# Nanobody mutations against an LTD domain-containing protein

The target is an LTD domain-containing protein, possibly a single domain of it.

Target sequence: MRIIAALINPEGHDYGLESVTLLNTTPDSLDLDDWAIVDKNKKRAYLSGSIGAGETLRITLSGKDVQLSNKGGIITLLDRKGLKVDGVSYTKKEASRSGWTMVF

Starting nanobody (VHH) sequence: QVKLQQSGGGLVQPGGSLRLSCAASESIDGYVIMGWYRQAPGNQRELVATITRRFRVLYADSVKGRFTISRDNAKNTVYLQMNNLEPGDTAVYYCNLFELKEERPSRVYWGQGTQVTVSS

A model of the two together, with the target as the first chain:
């Protein structure tokens, strides 16, 4: 499982939500129950559902727990045991463009 | 529509090397990820390697240390250098390219496939 993209600064007039795109790099379908996205402030957004082998999945964040800072930050993916699977970082400049997907 | 043209496969002895190439019909600078997959007869297609726009690489455990993925954005090409080849590496190799634009679902483009055969 890899973090490959994020929408950090959605367009301001919609209820457009921040999102993180995952790629399942394993040969197997994965159940995402109890997996989590973690922001730089250590807030967790728990995942659910499944992702097929070699597929991408866009996870829309509610904004209630995890918020992707427009001032730069980190995004961490934890498995169901709370172990770090992947982590990425981005700068304020990279986060500044409204509506653009950040690629890692 | 992006087209992917593969080259560089063939027959090689165990321990040998090959380099696969995958040339895109358009600029690859903005595409999120490019990868190599393989499929042996009777098996599911499996991930071999991926490279992101930021040059972050990922390898399948079975090829780690033997295979190297790279991308040359100036030539719109992704490469797979395969060293110390084993009979178990025999497969049709496919390159792909993931496009992720705005909030739309990603599009996936596949190359035509290249046969690699490792046989004494």
């Amino acid at each position: 499982m890899r973090i490959i993209a994020a929408l950090i600064n959605p367009e301001g007039h919609d209820y457009g939500l921040e999102s993180v795109t995952l790629l399942n790099t394993t040969p197997d379908s994965l159940d995402l129950d109890d997996w989590a996205i973690v922001d730089k402030n250590k807030k967790r957004a728990y995942l659910s559902g499944s992702i097929g082998a070699g597929e991408t999945l866009r996870i829309t964040l509610s904004g209630k727990d995890v918020q992707l800072s427009n001032k730069g930050g980190i995004i961490t993916l934890l498995d169901r045991k709370g172990l770090k699977v992947d982590g990425v970082s981005y700068t304020k400049k990279e986060a500044s463009r409204s509506g653009w997907t950040m690629v890692f | 529509q992006v087209k992917l043209q593969q080259s560089g496969g063939g027959l090689v002895q165990p321990g040998g090397s090959l380099r696969l190439s995958c040339a895109a019909s358009e600029s690859i600078d903005g595409y999120v990820i490019m990868g190599w997959y393989r499929q042996a007869p009777g098996n599911q297609r499996e991930l071999v390697a991926t490279i992101t726009r930021r040059f972050r690489v990922l390898y399948a455990d079975s090829v780690k240390g033997r295979f190297t993925i790279s991308r040359d954005n100036a030539k719109n090409t992704v490469y797979l250098q395969m060293n110390n080849l084993e009979p178990g590496d025999t497969a049709v190799y496919y390159c792909n390219l993931f496009e992720l634009k705005e909030e739309r679902p990603s599009r996936v483009y596949w190359g035509q496939g290249t046969q690699v055969t490792v046989s004494s």

The site consists mostly of target strands, including Arg2–Ala5, Thr21, Leu23 and Thr56–Arg58, along with helical Glu94 and the C-terminal loop around Thr101–Phe104. Numbering is sequential along each chain, with no antibody scheme. All structures here are computer models, and all outcomes are predictions from them rather than measurements.

Each variant is built on and compared with the incumbent, the best design so far. The first incumbent is the starting nanobody, whose placement on the target is uncertain.

## R53N and R56Y

These CDR2 mutations are predicted to weaken binding. Both remove a positive charge, but neither the start nor the variant docks reliably, so contacts offer no explanation.

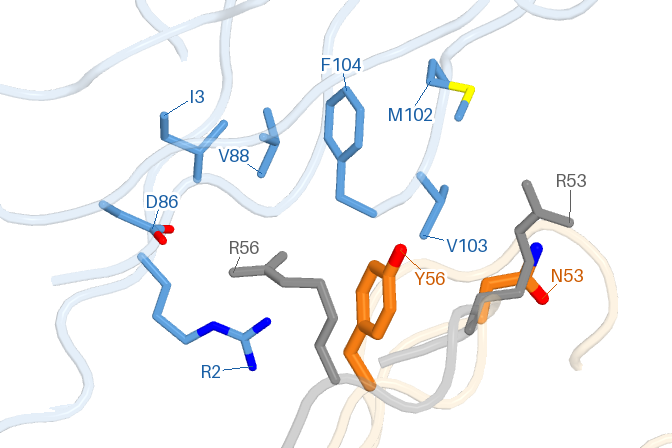
R53N and R56Y near target Arg2, Asp86 and Phe104, with old side chains gray, new ones orange and target residues blue. Here and below, any dashes link polar atoms that lie close in one sampled model; only those that persist from model to model count as bonds in the text.

## I33P and R54F

With I33P in CDR1 and R54F in CDR2, the nanobody is expected to bind more weakly. Proline restricts the backbone and phenylalanine replaces a charge with a ring, but the placement stays too uncertain to interpret.

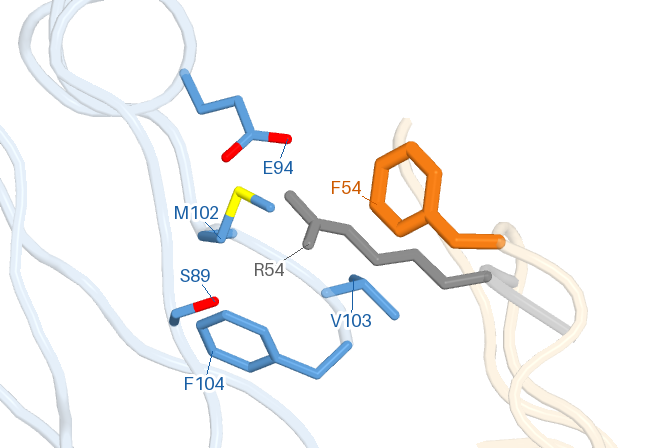
R54F near target Glu94, Val103 and Phe104.

## T52K and R56D

This CDR2 pair is expected to reduce affinity. It adds one charge and reverses another, again without a dependable model of the complex. The start remains the incumbent.

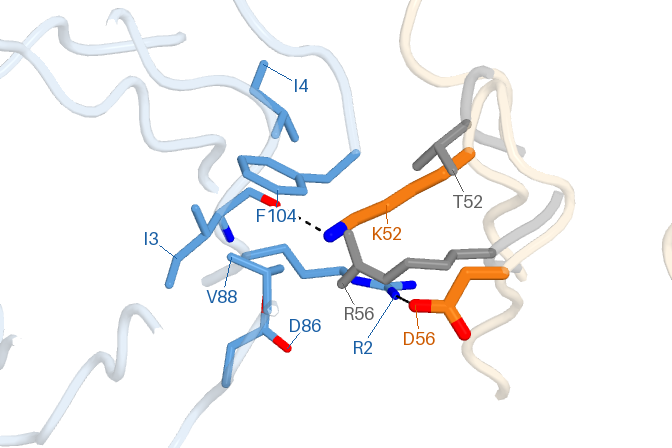
T52K and R56D near target Arg2, Ile4 and Asp86.

## Y31P and F98L

The variant with Y31P in CDR1 and F98L in CDR3 is predicted to bind more tightly and becomes the incumbent. A defined complex emerges, with binder Pro31 against target Trp100, Thr101 and Val103, and binder Leu98 against target Thr56. A stiffer CDR1 or smaller side chains may let the loops settle, though neither mutation is tested alone.

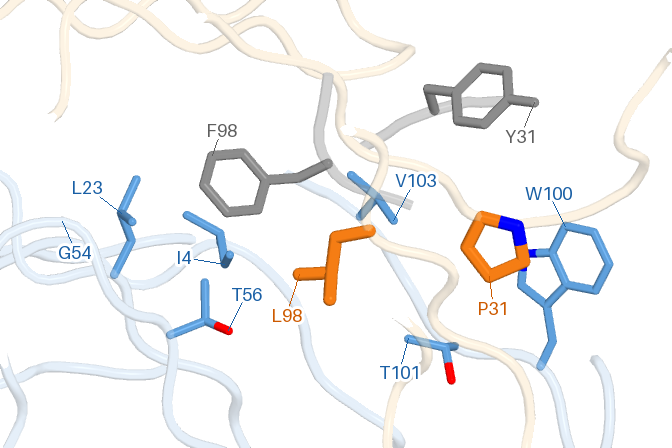
Y31P and F98L near target Thr56, Trp100, Thr101 and Val103.

## R53Y and L58S

These CDR2 mutations leave predicted affinity essentially unchanged and are not kept. Binder Tyr53 reaches target Val103, where arginine had no lasting contact. Binder Ser58 touches target Arg2, as leucine did, and adds a hydrogen bond to it. Losing the contact between binder Pro31 and target Thr101 may offset these gains.

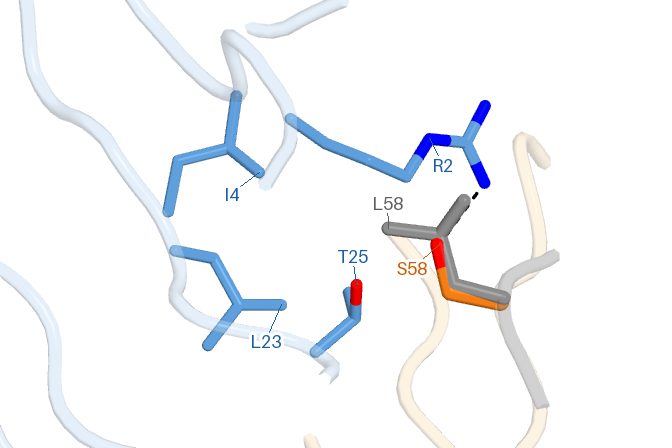
L58S near target Arg2, Leu23 and Thr25.

## R104Y and S106F

Together, these CDR3 mutations are expected to enhance affinity greatly, and both are carried forward. Binder Arg104 used its backbone to hydrogen-bond to target Arg58; Tyr104 bonds to that residue's backbone and also lies against it. Binder Ser106 only grazed target Arg58, whereas Phe106 covers both it and Thr21.

Aromatic rings suit arginine's flat, charged end, and removing a nearby positive charge may also help, but the credit belongs to the pair. Elsewhere, binder Leu100 shifts its packing from target Thr101 to Val103, and binder Glu102 loses a hydrogen bond to the backbone of target Glu11.

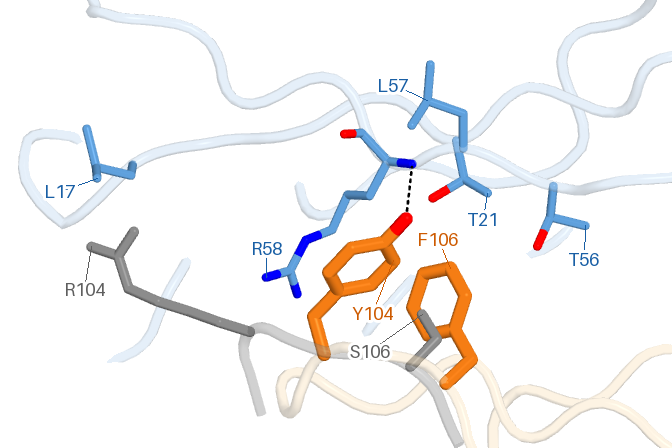
R104Y and S106F near target Thr21, Thr56 and Arg58.

## E103I and Y104L

This CDR3 variant is predicted to bind much more weakly. Binder Ile103 gains a backbone hydrogen bond to target Arg58, which glutamate only brushed. Binder Leu104, however, loses tyrosine's hydrogen bond and nearly all contact with that arginine, probably the larger effect.

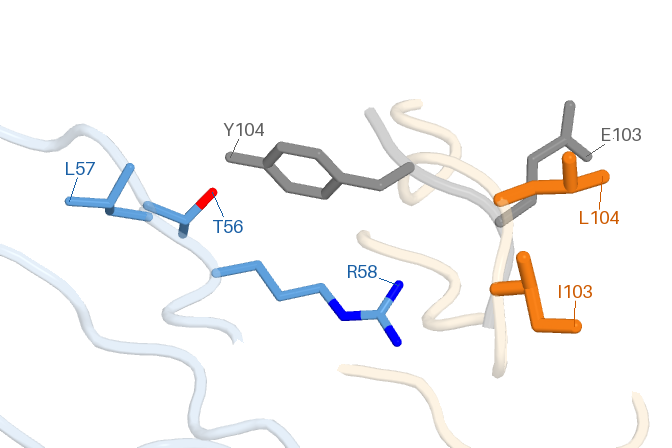
E103I and Y104L near target Thr56, Leu57 and Arg58.

## V32Y and Y104L

Pairing V32Y in CDR1 with Y104L is expected to reduce affinity sharply. Binder Tyr32 skims target Val103, just as valine did. Binder Leu104 stays against target Arg58 but lacks the hydrogen bond, suggesting that nonpolar contact alone is insufficient. Binder Arg54 gains contact with target Phe104, while binder Pro31 leaves target Thr101.

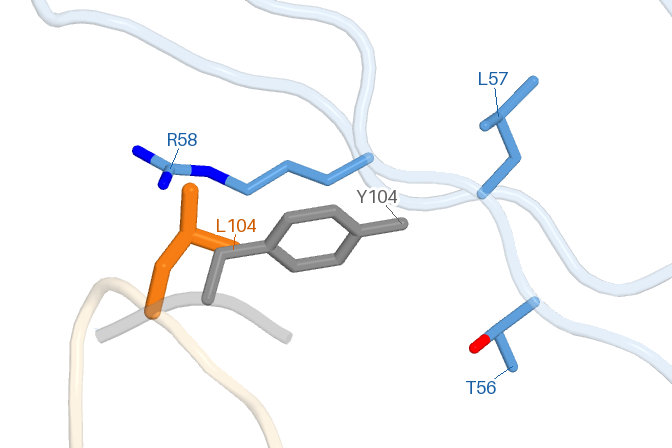
Y104L near target Thr56, Leu57 and Arg58.

## R54V and E102P

Much weaker binding is predicted for R54V in CDR2 with E102P in CDR3. Binder Arg54 formed a salt bridge with target Glu94; valine cannot, and only grazes target Val103. Binder Glu102 touched target Leu7 and made a backbone hydrogen bond to target Arg58, while proline rests against target Gly99 instead. These losses apparently outweigh any relief from removing an acid near target Glu11.

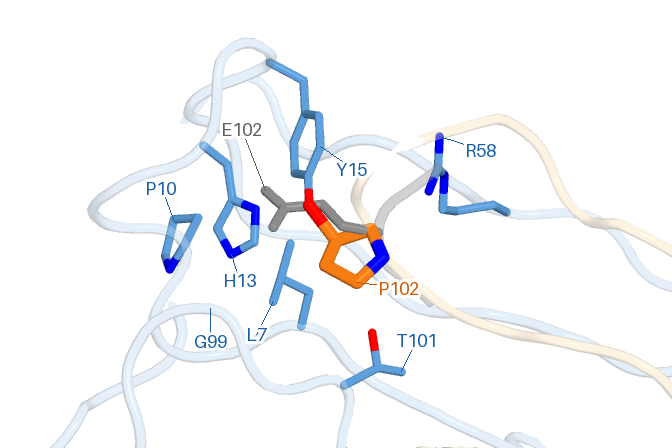
E102P near target Leu7, Arg58 and Gly99.

## D29S and R54V

Combining D29S in CDR1 with R54V is expected to lower affinity greatly, and the variant no longer docks reliably. Binder Asp29 had no stable target contact, so losing the salt bridge from binder Arg54 to target Glu94 is the likelier cause.

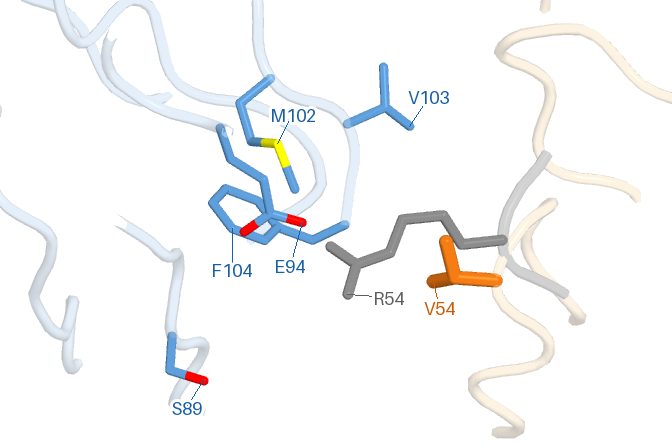
R54V near target Glu94, Val103 and Phe104.

## R53S and Y104L

With R53S in CDR2 and Y104L, the nanobody is predicted to bind more weakly. Binder Ser53 makes only marginal contact with target Val103, and binder Leu100 moves from Val103 to target Thr101. Binder Leu104 again touches target Arg58 without the hydrogen bond. The contacts do not explain why this drop is smaller than with the earlier Y104L pairs.

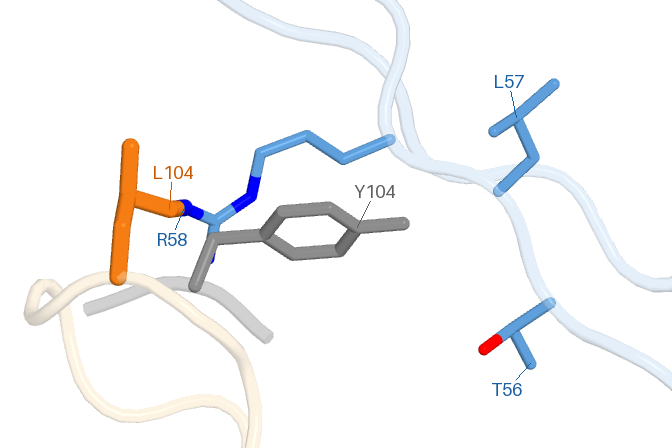
Y104L beside target Thr56, Leu57 and Arg58.

## P31L and Y104A

P31L in CDR1 with Y104A in CDR3 is expected to reduce affinity steeply, and the placement becomes uncertain. The variant gives up both the rigid proline against target Thr101 and the tyrosine on target Arg58; either could be responsible.

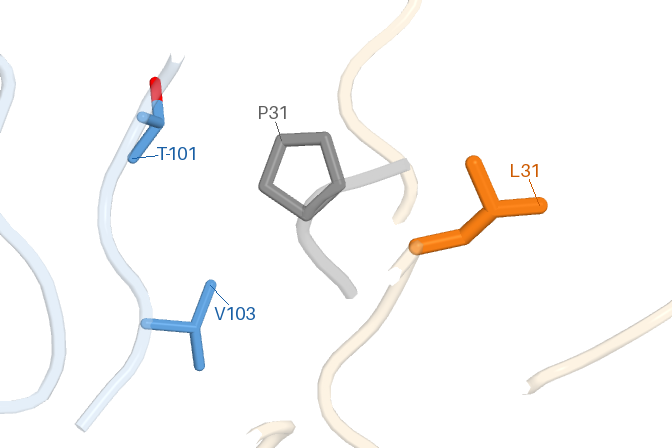
P31L near target Thr101 and Val103, with the variant laid onto the incumbent's pose.

## R56Y and E103D

The variant carrying R56Y in CDR2 and E103D in CDR3 is predicted to bind far more weakly, with no trustworthy docking. Binder Arg56, although close to the like charge of target Arg2, formed a salt bridge with target Asp86, hydrogen-bonded to the backbone of target Ile3 and touched target Phe104. Tyrosine cannot supply the charge, which probably matters more than shortening binder Glu103, a residue that only brushed target Arg58.

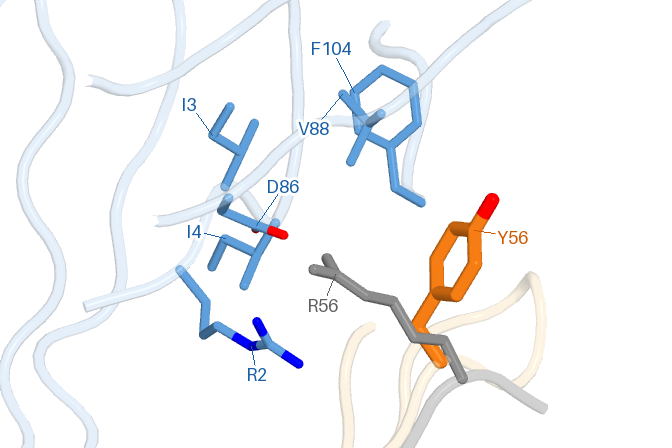
R56Y near target Arg2, Ile3, Asp86 and Phe104, with the variant laid onto the incumbent's pose.

## R54H and E103K

A large loss of affinity is expected from R54H in CDR2 with E103K in CDR3. Binder His54, shorter and mostly neutral, trades the salt bridge with target Glu94 for a hydrogen bond to the backbone of target Val103. Binder Lys103 remains peripheral to target Arg58. The damage may be spread out: binder Tyr104 loses its hydrogen bond, Pro31 leaves target Thr101, and Leu100 shifts from target Val103 to Thr101.

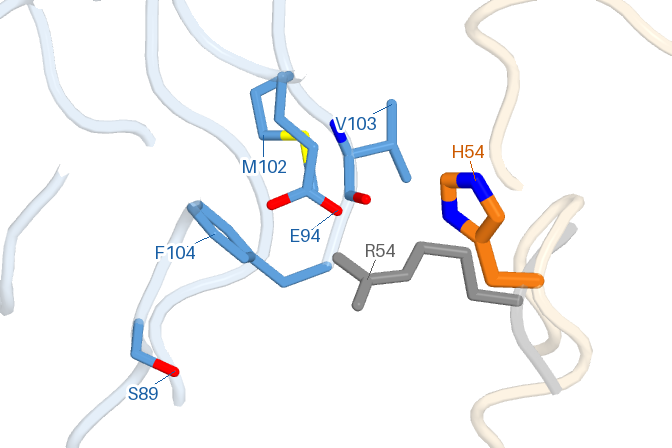
R54H near target Glu94, Val103 and Phe104.

## T52Y and L100N

T52Y in CDR2 with L100N in CDR3 is predicted to weaken binding greatly and leaves the complex poorly defined. Binder Thr52 and Leu100 both lay against target Val103, and Leu100 made a backbone hydrogen bond to target Thr101. Tyrosine may be too bulky here, and asparagine too polar.

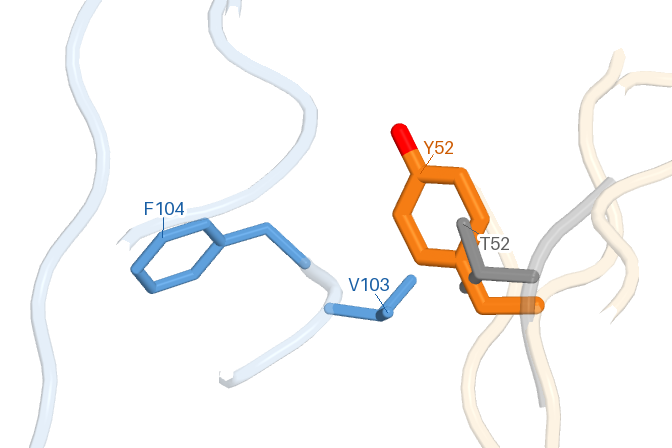
T52Y near target Val103 and Phe104.

## L58F and Y104W

Enlarging these CDR2 and CDR3 side chains is expected to reduce affinity. Binder Phe58 keeps leucine's contact with target Arg2 and reaches target Thr25, while binder Val57 gains a backbone hydrogen bond to Arg2. Binder Trp104 still covers target Arg58, but the hydrogen bonds to that residue from binder positions 102 and 104 disappear, as does binder Pro31's contact with target Thr101. A larger ring seems not to make up for these bonds.

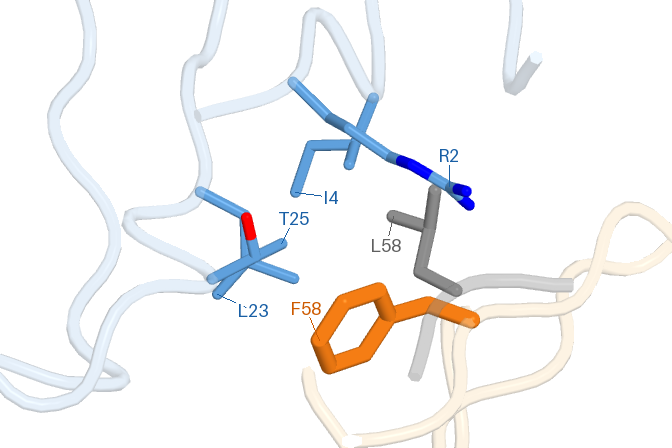
L58F near target Arg2, Leu23 and Thr25.

## R56W and L100Q

With R56W in CDR2 and L100Q in CDR3, the nanobody is predicted to bind much more weakly and has no reliable placement. Tryptophan cannot form arginine's salt bridge with target Asp86, and glutamine is a polar substitute for the leucine on target Val103. Either change could account for the drop.

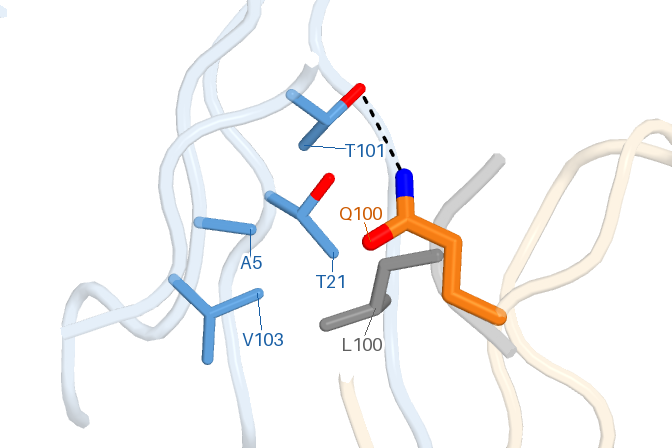
L100Q near target Ala5, Thr101 and Val103.

## The design with Y31P, F98L, R104Y and S106F

The best design overall carries these four mutations. It is predicted to bind far more tightly than the start, with moderate confidence in its modeled interface.

Final sequence: QVKLQQSGGGLVQPGGSLRLSCAASESIDGPVIMGWYRQAPGNQRELVATITRRFRVLYADSVKGRFTISRDNAKNTVYLQMNNLEPGDTAVYYCNLLELKEEYPFRVYWGQGTQVTVSS

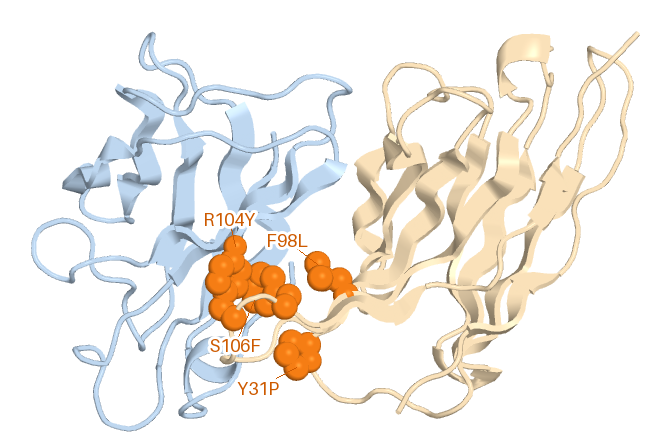
The final complex, with the target pale blue, the nanobody pale orange and the Y31P, F98L, R104Y and S106F side chains as orange spheres.

Because mutations come in pairs, single-position preferences are inferences. The predictions favor aromatic CDR3 side chains over target Arg58: tyrosine at binder position 104, bonded to the target backbone, and phenylalanine at 106, also reaching target Thr21. Binder Glu102 adds a backbone hydrogen bond there. In CDR2, they favor arginines at 54 and 56, paired with target Glu94 and Asp86.

Around target Thr101 and Val103, the models prefer compact or nonpolar binder residues: Pro31, Ile33, Thr52 and Leu100. Binder framework residues Tyr37, on target Gly54, and Leu47, on target Leu23 and Thr25, also contribute contacts but are untested. Binder positions 53 and 58 look more tolerant. The predictions argue against replacing Tyr104 or either salt-bridging arginine, and against proline at 33 or 102, bulk at 52 or a polar side chain at 100.